# Changing a minibinder against an AraC/XylS-type domain

The starting design is a 68-residue minibinder that lays two helices against an HTH araC/xylS-type domain-containing protein from Oceanicoccus sagamiensis.

Target: MLFFIYQKITMTPMTYQQKVKSAIGSTLDFNSLPSQEAVARQLHMSARTLTRRLRAENTSFKQVLDLYIEQMIMPLIDDCQYGIEDVARRSGYATKESFTHAFYRWKGVTPTEYRRRIMLAATG

Starting design: KEIIKIIAYRILYEILKLMIRAFRKALKAEAGKGKSKEEAEREELEFIKQAVQYYFFLQDIIDSILDQ

This is the structural model for those sequences.
Amino acid sequence: MLFFIYQKITMTPMTYQQKVKSAIGSTLDFNSLPSQEAVARQLHMSARTLTRRLRAENTSFKQVLDLYIEQMIMPLIDDCQYGIEDVARRSGYATKESFTHAFYRWKGVTPTEYRRRIMLAATG
Amino acid sequence: KEIIKIIAYRILYEILKLMIRAFRKALKAEAGKGKSKEEAEREELEFIKQAVQYYFFLQDIIDSILDQ
Repeated sequence: MLFFIYQKITMTPMTYQQKVKSAIGSTLDFNSLPSQEAVARQLHMSARTLTRRLRAENTSFKQVLDLYIEQMIMPLIDDCQYGIEDVARRSGYATKESFTHAFYRWKGVTPTEYRRRIMLAATG
Repeated sequence: KEIIKIIAYRILYEILKLMIRAFRKALKAEAGKGKSKEEAEREELEFIKQAVQYYFFLQDIIDSILDQ
């Protein structure tokens, strides 16, 4: 459905990045990151072929996965009703530690420090 | 054009936050009516993932239209 609508509106085929984002959404689960192999299988290709297709679009599976997870969890982080452990579970990362390392890679600070800075800005 | 994109992305992000918060609130209201907490958490995750898909889709549409 979404692929057809996208093509009709934009008059362009969907990129492999876009297809991968959709497949990540289908496979990501609590404490379970989608593997490139699982996503490639869902797109009916080998992981090697998917790597080649994404490289042609100047990206990688890891970069697309990072973008997806970041966009998924940032609304949860920004909404202080979610505990950091709750956000970490929903990120797909197996542990809070691995989630924290990924978050640090994205934002340059820990999730706890990021939330502290949001709270300070809101009171300022 | 770039200013329009920034504003549009910000509006989409705020809508995404509101959708997730509203869905979570609705799930809390239903939690005691025969739906387990595990079922509610699963529905929430699936909703979040679907909402993120719409967010990306709309960003891509905005980019395609404004990226001229």

Helix 1 sits around the target's P75 and the loop after it. Helix 2 runs from the target's F30 and R90, across M72 and Y68, to its N-terminal helix. Every structure here, and every gain, loss or tie in binding, is computed rather than measured. Each mutant is built on the running best and compared with it. Residues belong to the binder unless marked as the target's.

1. K17P and R24N change a lysine resting on target P75 and an arginine that hydrogen-bonds to the target's Q81 backbone and lies against Y82. Predicted binding is reduced. P17 makes no lasting contact, N24 only grazes target Y82, and Y13 loses its hold on target M74's backbone. Proline may distort the helix, and asparagine is probably too short.

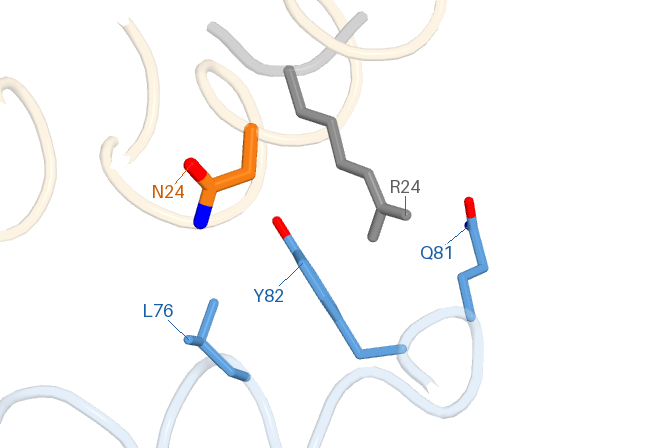
R24N beside target L76, Q81 and Y82, with the old side chain gray, the new one orange and the target's residues blue. Here and below, any dashes link polar atoms that lie close in one sampled model; only those that persist from model to model count as bonds in the text.

2. Y13D, R42Q, E44A and K49V replace hydrogen bonds to target M74 and D78 (Y13), salt bridges to target D29 (R42) and R90 (E44), and bonds to the target's G25 and L28 backbone (K49). Predicted binding is much weaker. No reliable pose emerges, perhaps because so many polar anchors go at once.

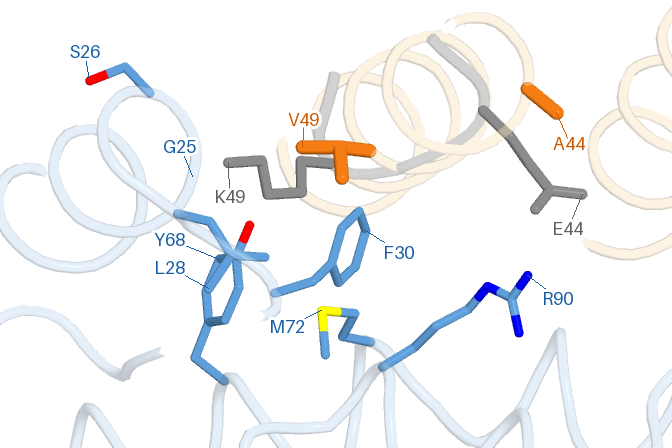
K49V and E44A with target G25, L28, F30 and R90.

3. R21Y and R42T swap out arginines paired with target D79 and D29, respectively. Predicted binding falls sharply. Y21 leans on target Q81, while T42 has no steady partner. Neither can form a salt bridge, and threonine also gives up the contact with target F30, which plausibly adds to the cost.

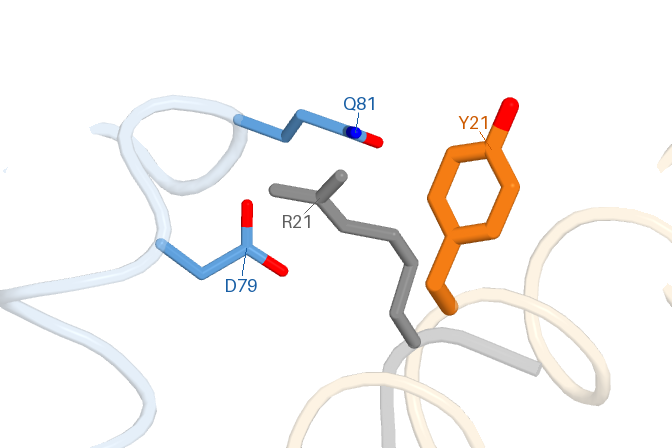
R21Y with target D79 and Q81.

4. R21K alters that same bridge to target D79, and F57L alters a ring lying on target L2, I5 and Y6. Predicted binding is improved, and this becomes the running best. K21 hardly reaches target D79, while L57 keeps target L2 and Y6. The contacts don't explain the gain, but the bridge looks dispensable.

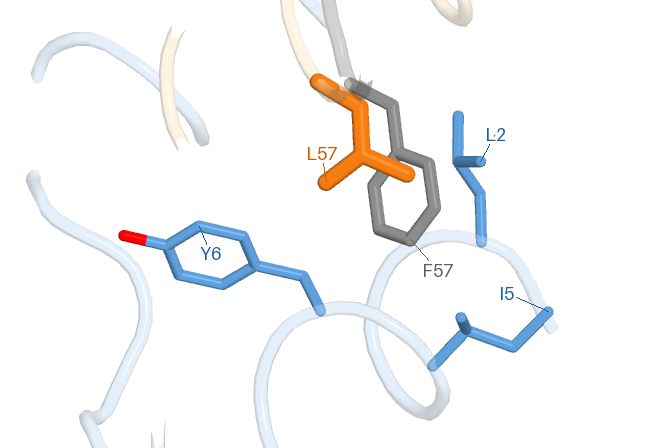
F57L with target L2, I5 and Y6.

5. R24L, R42M, E44R and K49F change residues bonded to target Q81, D29, R90 and the G25/L28 backbone, in that order. Predicted binding is far weaker, and the binder finds no trustworthy placement. Greasy side chains cannot replace those bonds, and R44 may be repelled by target R90.

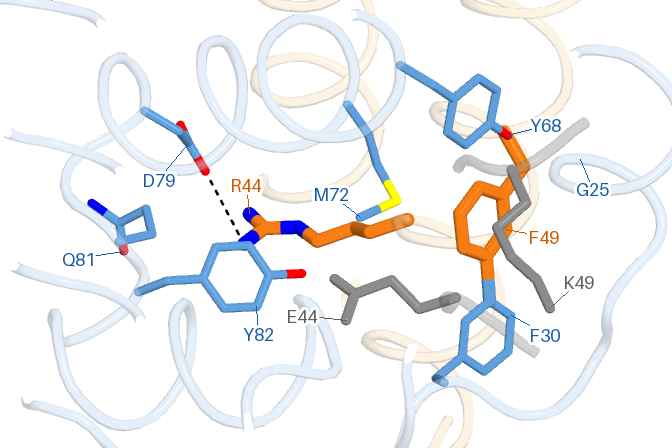
K49F and E44R with target G25, F30, M72 and Y82.

6. E41G removes a salt bridge to target R89. With it come L45W, on the target's D29/F30/R90 patch, I48W, on target M72 and L76, and S64I, on target T10. The result is a large drop in predicted binding. Both tryptophans gain contacts, but G41 barely meets the target, and I20 leaves target P75. The bulky rings may crowd out helix 1, while glycine may loosen helix 2.

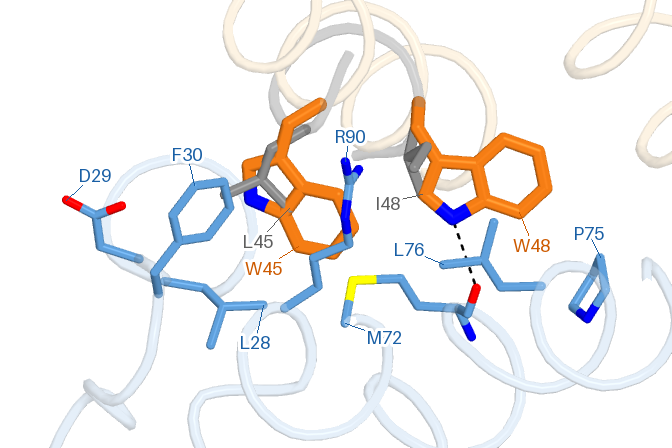
L45W and I48W with target F30, M72, P75, L76 and R90.

7. E44D shortens the acid that reaches target Y82 and R90, and L57K puts a charge where leucine touches target L2 and Y6. Predicted binding is greatly reduced. The pose shifts, D44 keeps only its bond to target Y82, and K57 finds no stable contact. Aspartate seems too short for the salt bridge, and lysine ill suited to a hydrophobic patch.

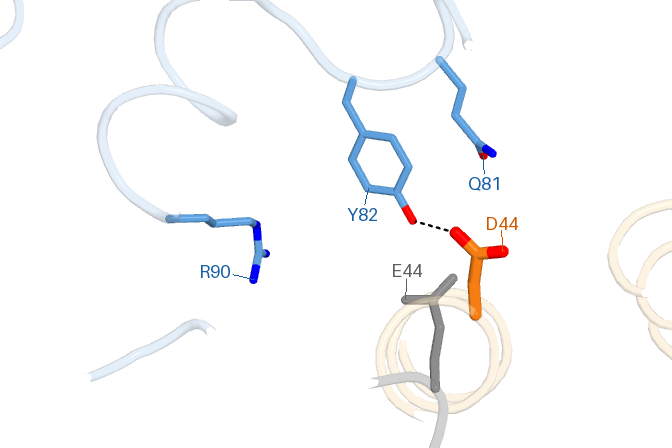
E44D with target Q81, Y82 and R90.

8. E44N and K49R revisit the bridge to target R90 and the lysine bonded to the target's G25 and L28 backbone. Predicted binding is much weaker. N44 bonds only to target Y82, and R49 keeps target G25 but trades L28 for F30. E41 also loses target R89, so weakened charge pairing is a likely contributor.

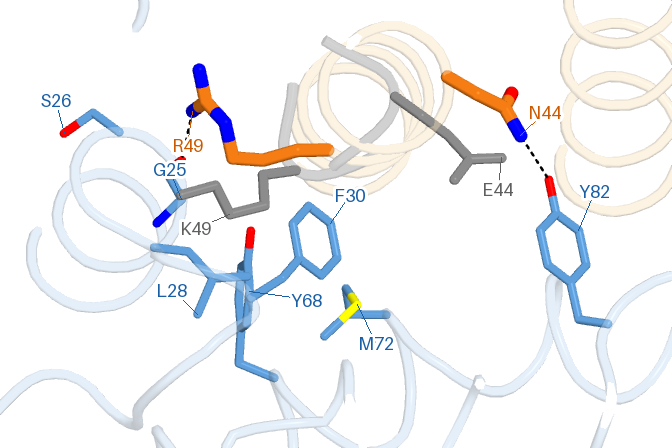
K49R and E44N with target G25, L28, F30 and Y82.

9. R24Y, L45I, F56L and D60N change residues touching, in turn, target Q81/Y82, D29/F30/R90, K21/L67/Y68/Q71 and Y6/Q18. Predicted binding drops steeply. Most packing survives, though L56 no longer reaches target L67. Y24 and N60 lack the old hydrogen bonds to target Q81 and Q18, which may be part of the reason.

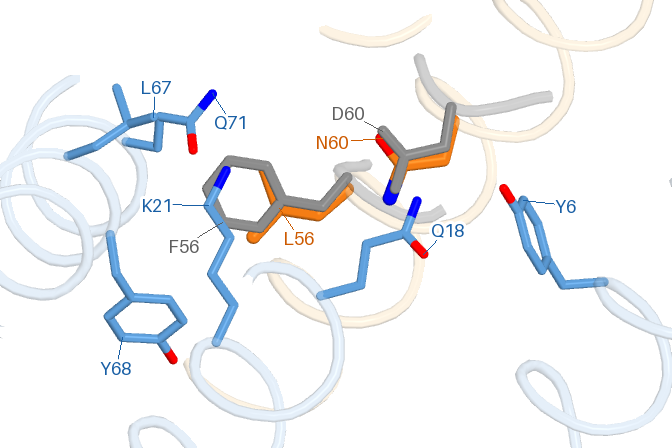
F56L and D60N with target Y6, Q18, K21, Y68 and Q71.

10. Y13A removes the ring that sits on target M74 and P75 and bonds to D78, while E41K reverses the charge facing target R89. Predicted binding is far weaker. A13 has no steady contact, K41 lies near target R90, and the binder shifts. A lost anchor and charge repulsion are both plausible causes.

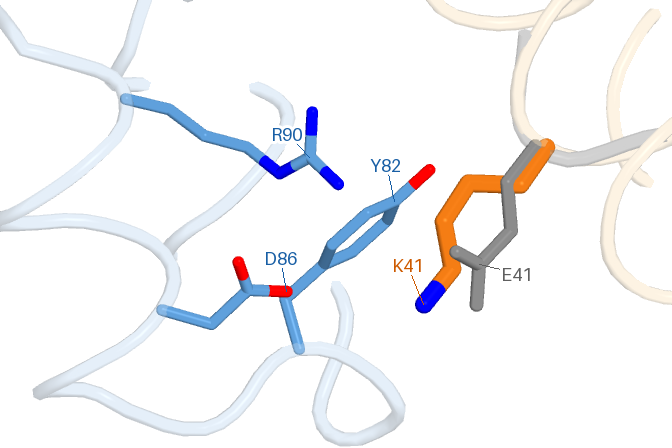
E41K with target Y82, D86 and R90, the old binder overlaid on the new pose.

11. K17R, R24K, R42W and S64H change residues at target P75/D78, Q81/Y82, D29/F30 and T10, respectively. Predicted binding is heavily reduced. R17 and H64 add hydrogen bonds to the target's backbone, but K24 lets go of target Q81 and W42 cannot pair with target D29. The losses apparently outweigh the additions.

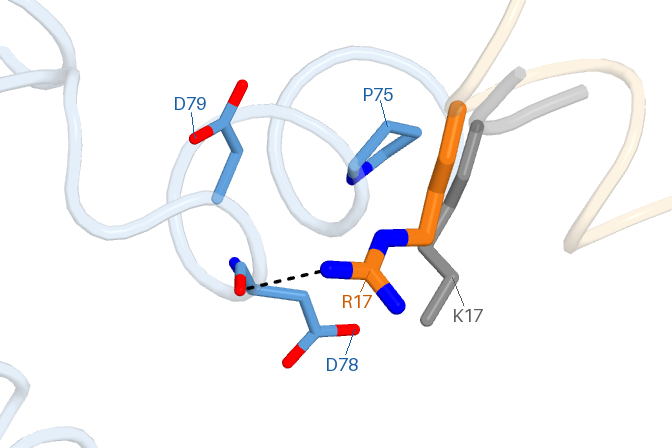
K17R with target P75, D78 and D79.

12. I20M and K28L alter a contact with target P75 and a hydrogen bond to target Q81, while E41Q and R42Y neutralize the partners of target R89 and D29. Predicted binding is much weaker. M20 stays on target P75, but the other new residues touch the target lightly at most. The missing polar links probably matter.

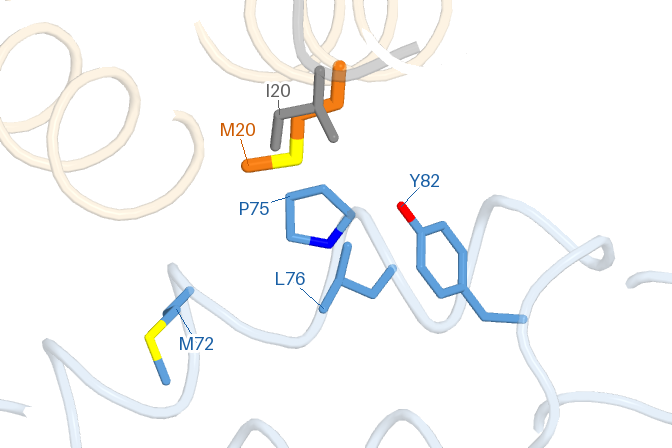
I20M with target M72, P75, L76 and Y82.

13. L16N, R42Q, V52A and Y54N shrink residues on target P75, D29/F30, Y68/Q71/M72 and L2, in that order. Predicted binding falls a long way. N54 still meets target L2, but N16 and Q42 only brush the surface, and A52 loses target Y68. The bridges to target D29 and R89 also vanish, so packing and charge may share the blame.

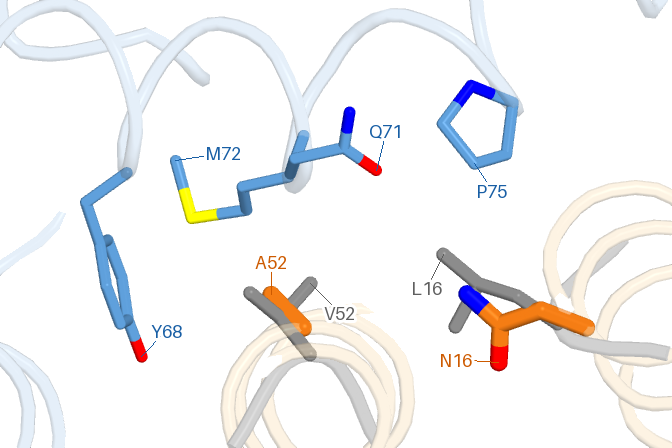
V52A and L16N with target Y68, Q71, M72 and P75.

14. E41V, L45F, Q53H and I61T run along helix 2, where the old residues meet target R89, D29/F30/R90, L2/S22 and I9. Predicted binding is far weaker. Without a dependable pose, the cause is unclear, although the acid at 41 is gone again.

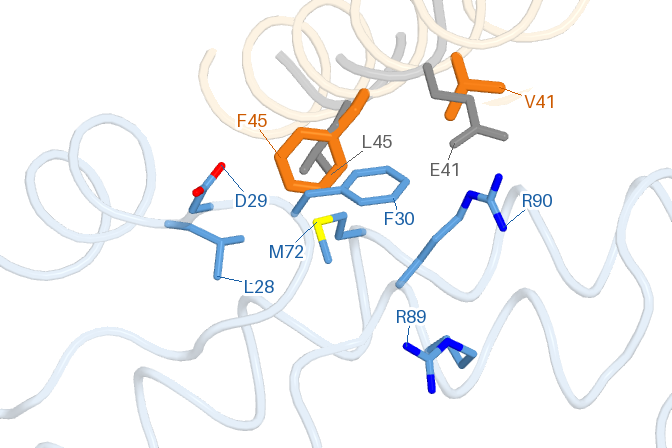
L45F and E41V with target D29, F30, R89 and R90.

15. K17M and K21R change lysines on target P75/D78 and just within reach of target D79. E41Q and Q53H change the partners of target R89 and L2/S22. Predicted binding is sharply reduced. R21 regains its bridge and M17 and H53 spread their contacts, but Q41 moves to target Y82. Extra contacts elsewhere seem not to make up for that acid.

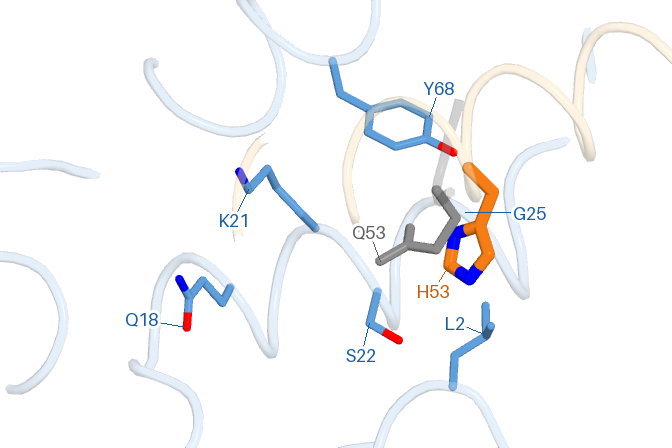
Q53H with target L2, K21, S22 and G25.

16. R42E reverses the charge paired with target D29, and F56L trims the ring on target K21, L67, Y68 and Q71. Predicted binding is much weaker. E42 turns to target R90, L56 loses target L67, and L16 and K17 leave target P75. The reversal may pull the binder out of register.

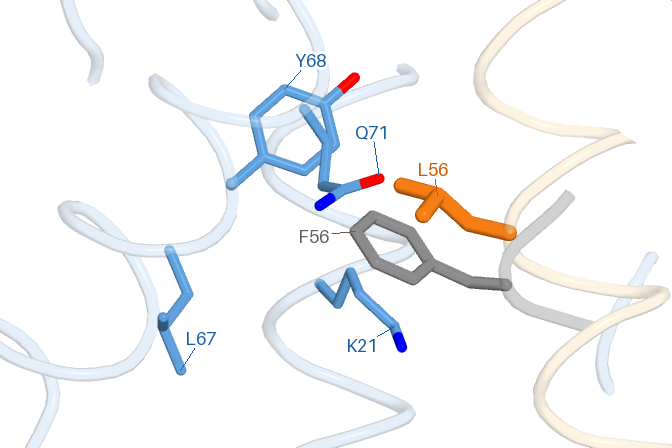
F56L with target K21, L67, Y68 and Q71.

17. I6K changes a residue with no steady target contact. It comes with L45Y, on target D29/F30/R90, Q53V, on target L2/S22, and F56L, on target K21/L67/Y68/Q71. Predicted binding is stronger, making this the running best. K6 stays off the interface, and V53 and L56 touch less than their predecessors. Y45 keeps the packing and adds hydrogen bonds to the target's D29 and R90 backbone, an appealing explanation, though no mutant isolates it. Leucine at 56 is evidently tolerated here.

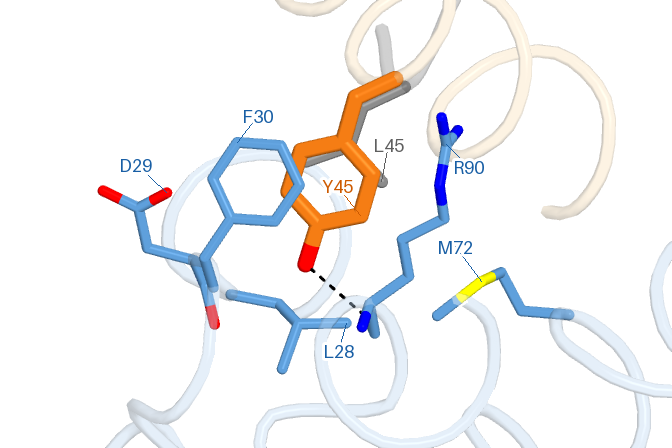
L45Y with target L28, D29, F30, M72 and R90.

18. V52A trims the valine on target Y68, Q71 and M72, and D63N changes an acid with no lasting target contact. Predicted binding is reduced. N63 also has no steady partner, A52 loses target Q71, and Y45 loses its bond to target D29. Alanine probably underfills this spot.

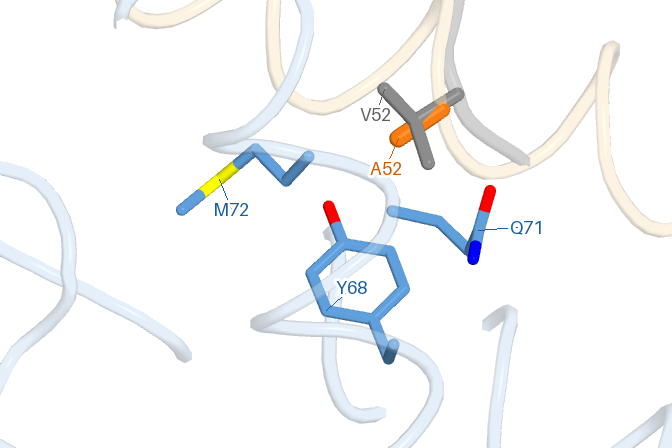
V52A with target Y68, Q71 and M72.

The best design overall is mutant 17, which carries I6K, R21K, L45Y, Q53V, F56L and F57L. Its predicted binding is stronger than the start's, and its interface is modelled with confidence.

Final design: KEIIKKIAYRILYEILKLMIKAFRKALKAEAGKGKSKEEAEREEYEFIKQAVVYYLLLQDIIDSILDQ

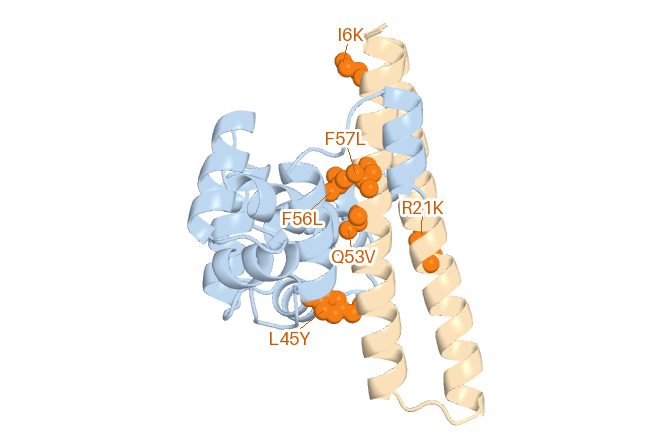
The whole final complex, with the target pale blue, the binder pale orange and side chains that differ from the start as orange spheres.

The predictions favor a charged cluster on helix 2: glutamates at 41 and 44 for target R89 and R90, arginine at 42 for target D29 and F30, and lysine at 49 for the target's G25/L28 backbone. Every mutant that alters one of these fares much worse, though always alongside other changes. Among them, tyrosine at 45 offers both packing and backbone hydrogen bonds.

Further along, the models favor medium-sized hydrophobic side chains: I48 and V52 over target M72, L56 against target K21 and Q71, and L57 and I61 on the target's N-terminal helix, with D60 bonding to target Q18. On helix 1, they keep Y13, K17 and I20 around target P75, and R24 against target Q81 and Y82, while the bridge to target D79 appears optional.

They argue against neutralizing, shortening or reversing the cluster's charges, and more tentatively against proline in helix 1, tryptophans at 45 and 48, alanine at 13 or 52, and a charge at 57. More contacts alone do not mean stronger predicted binding.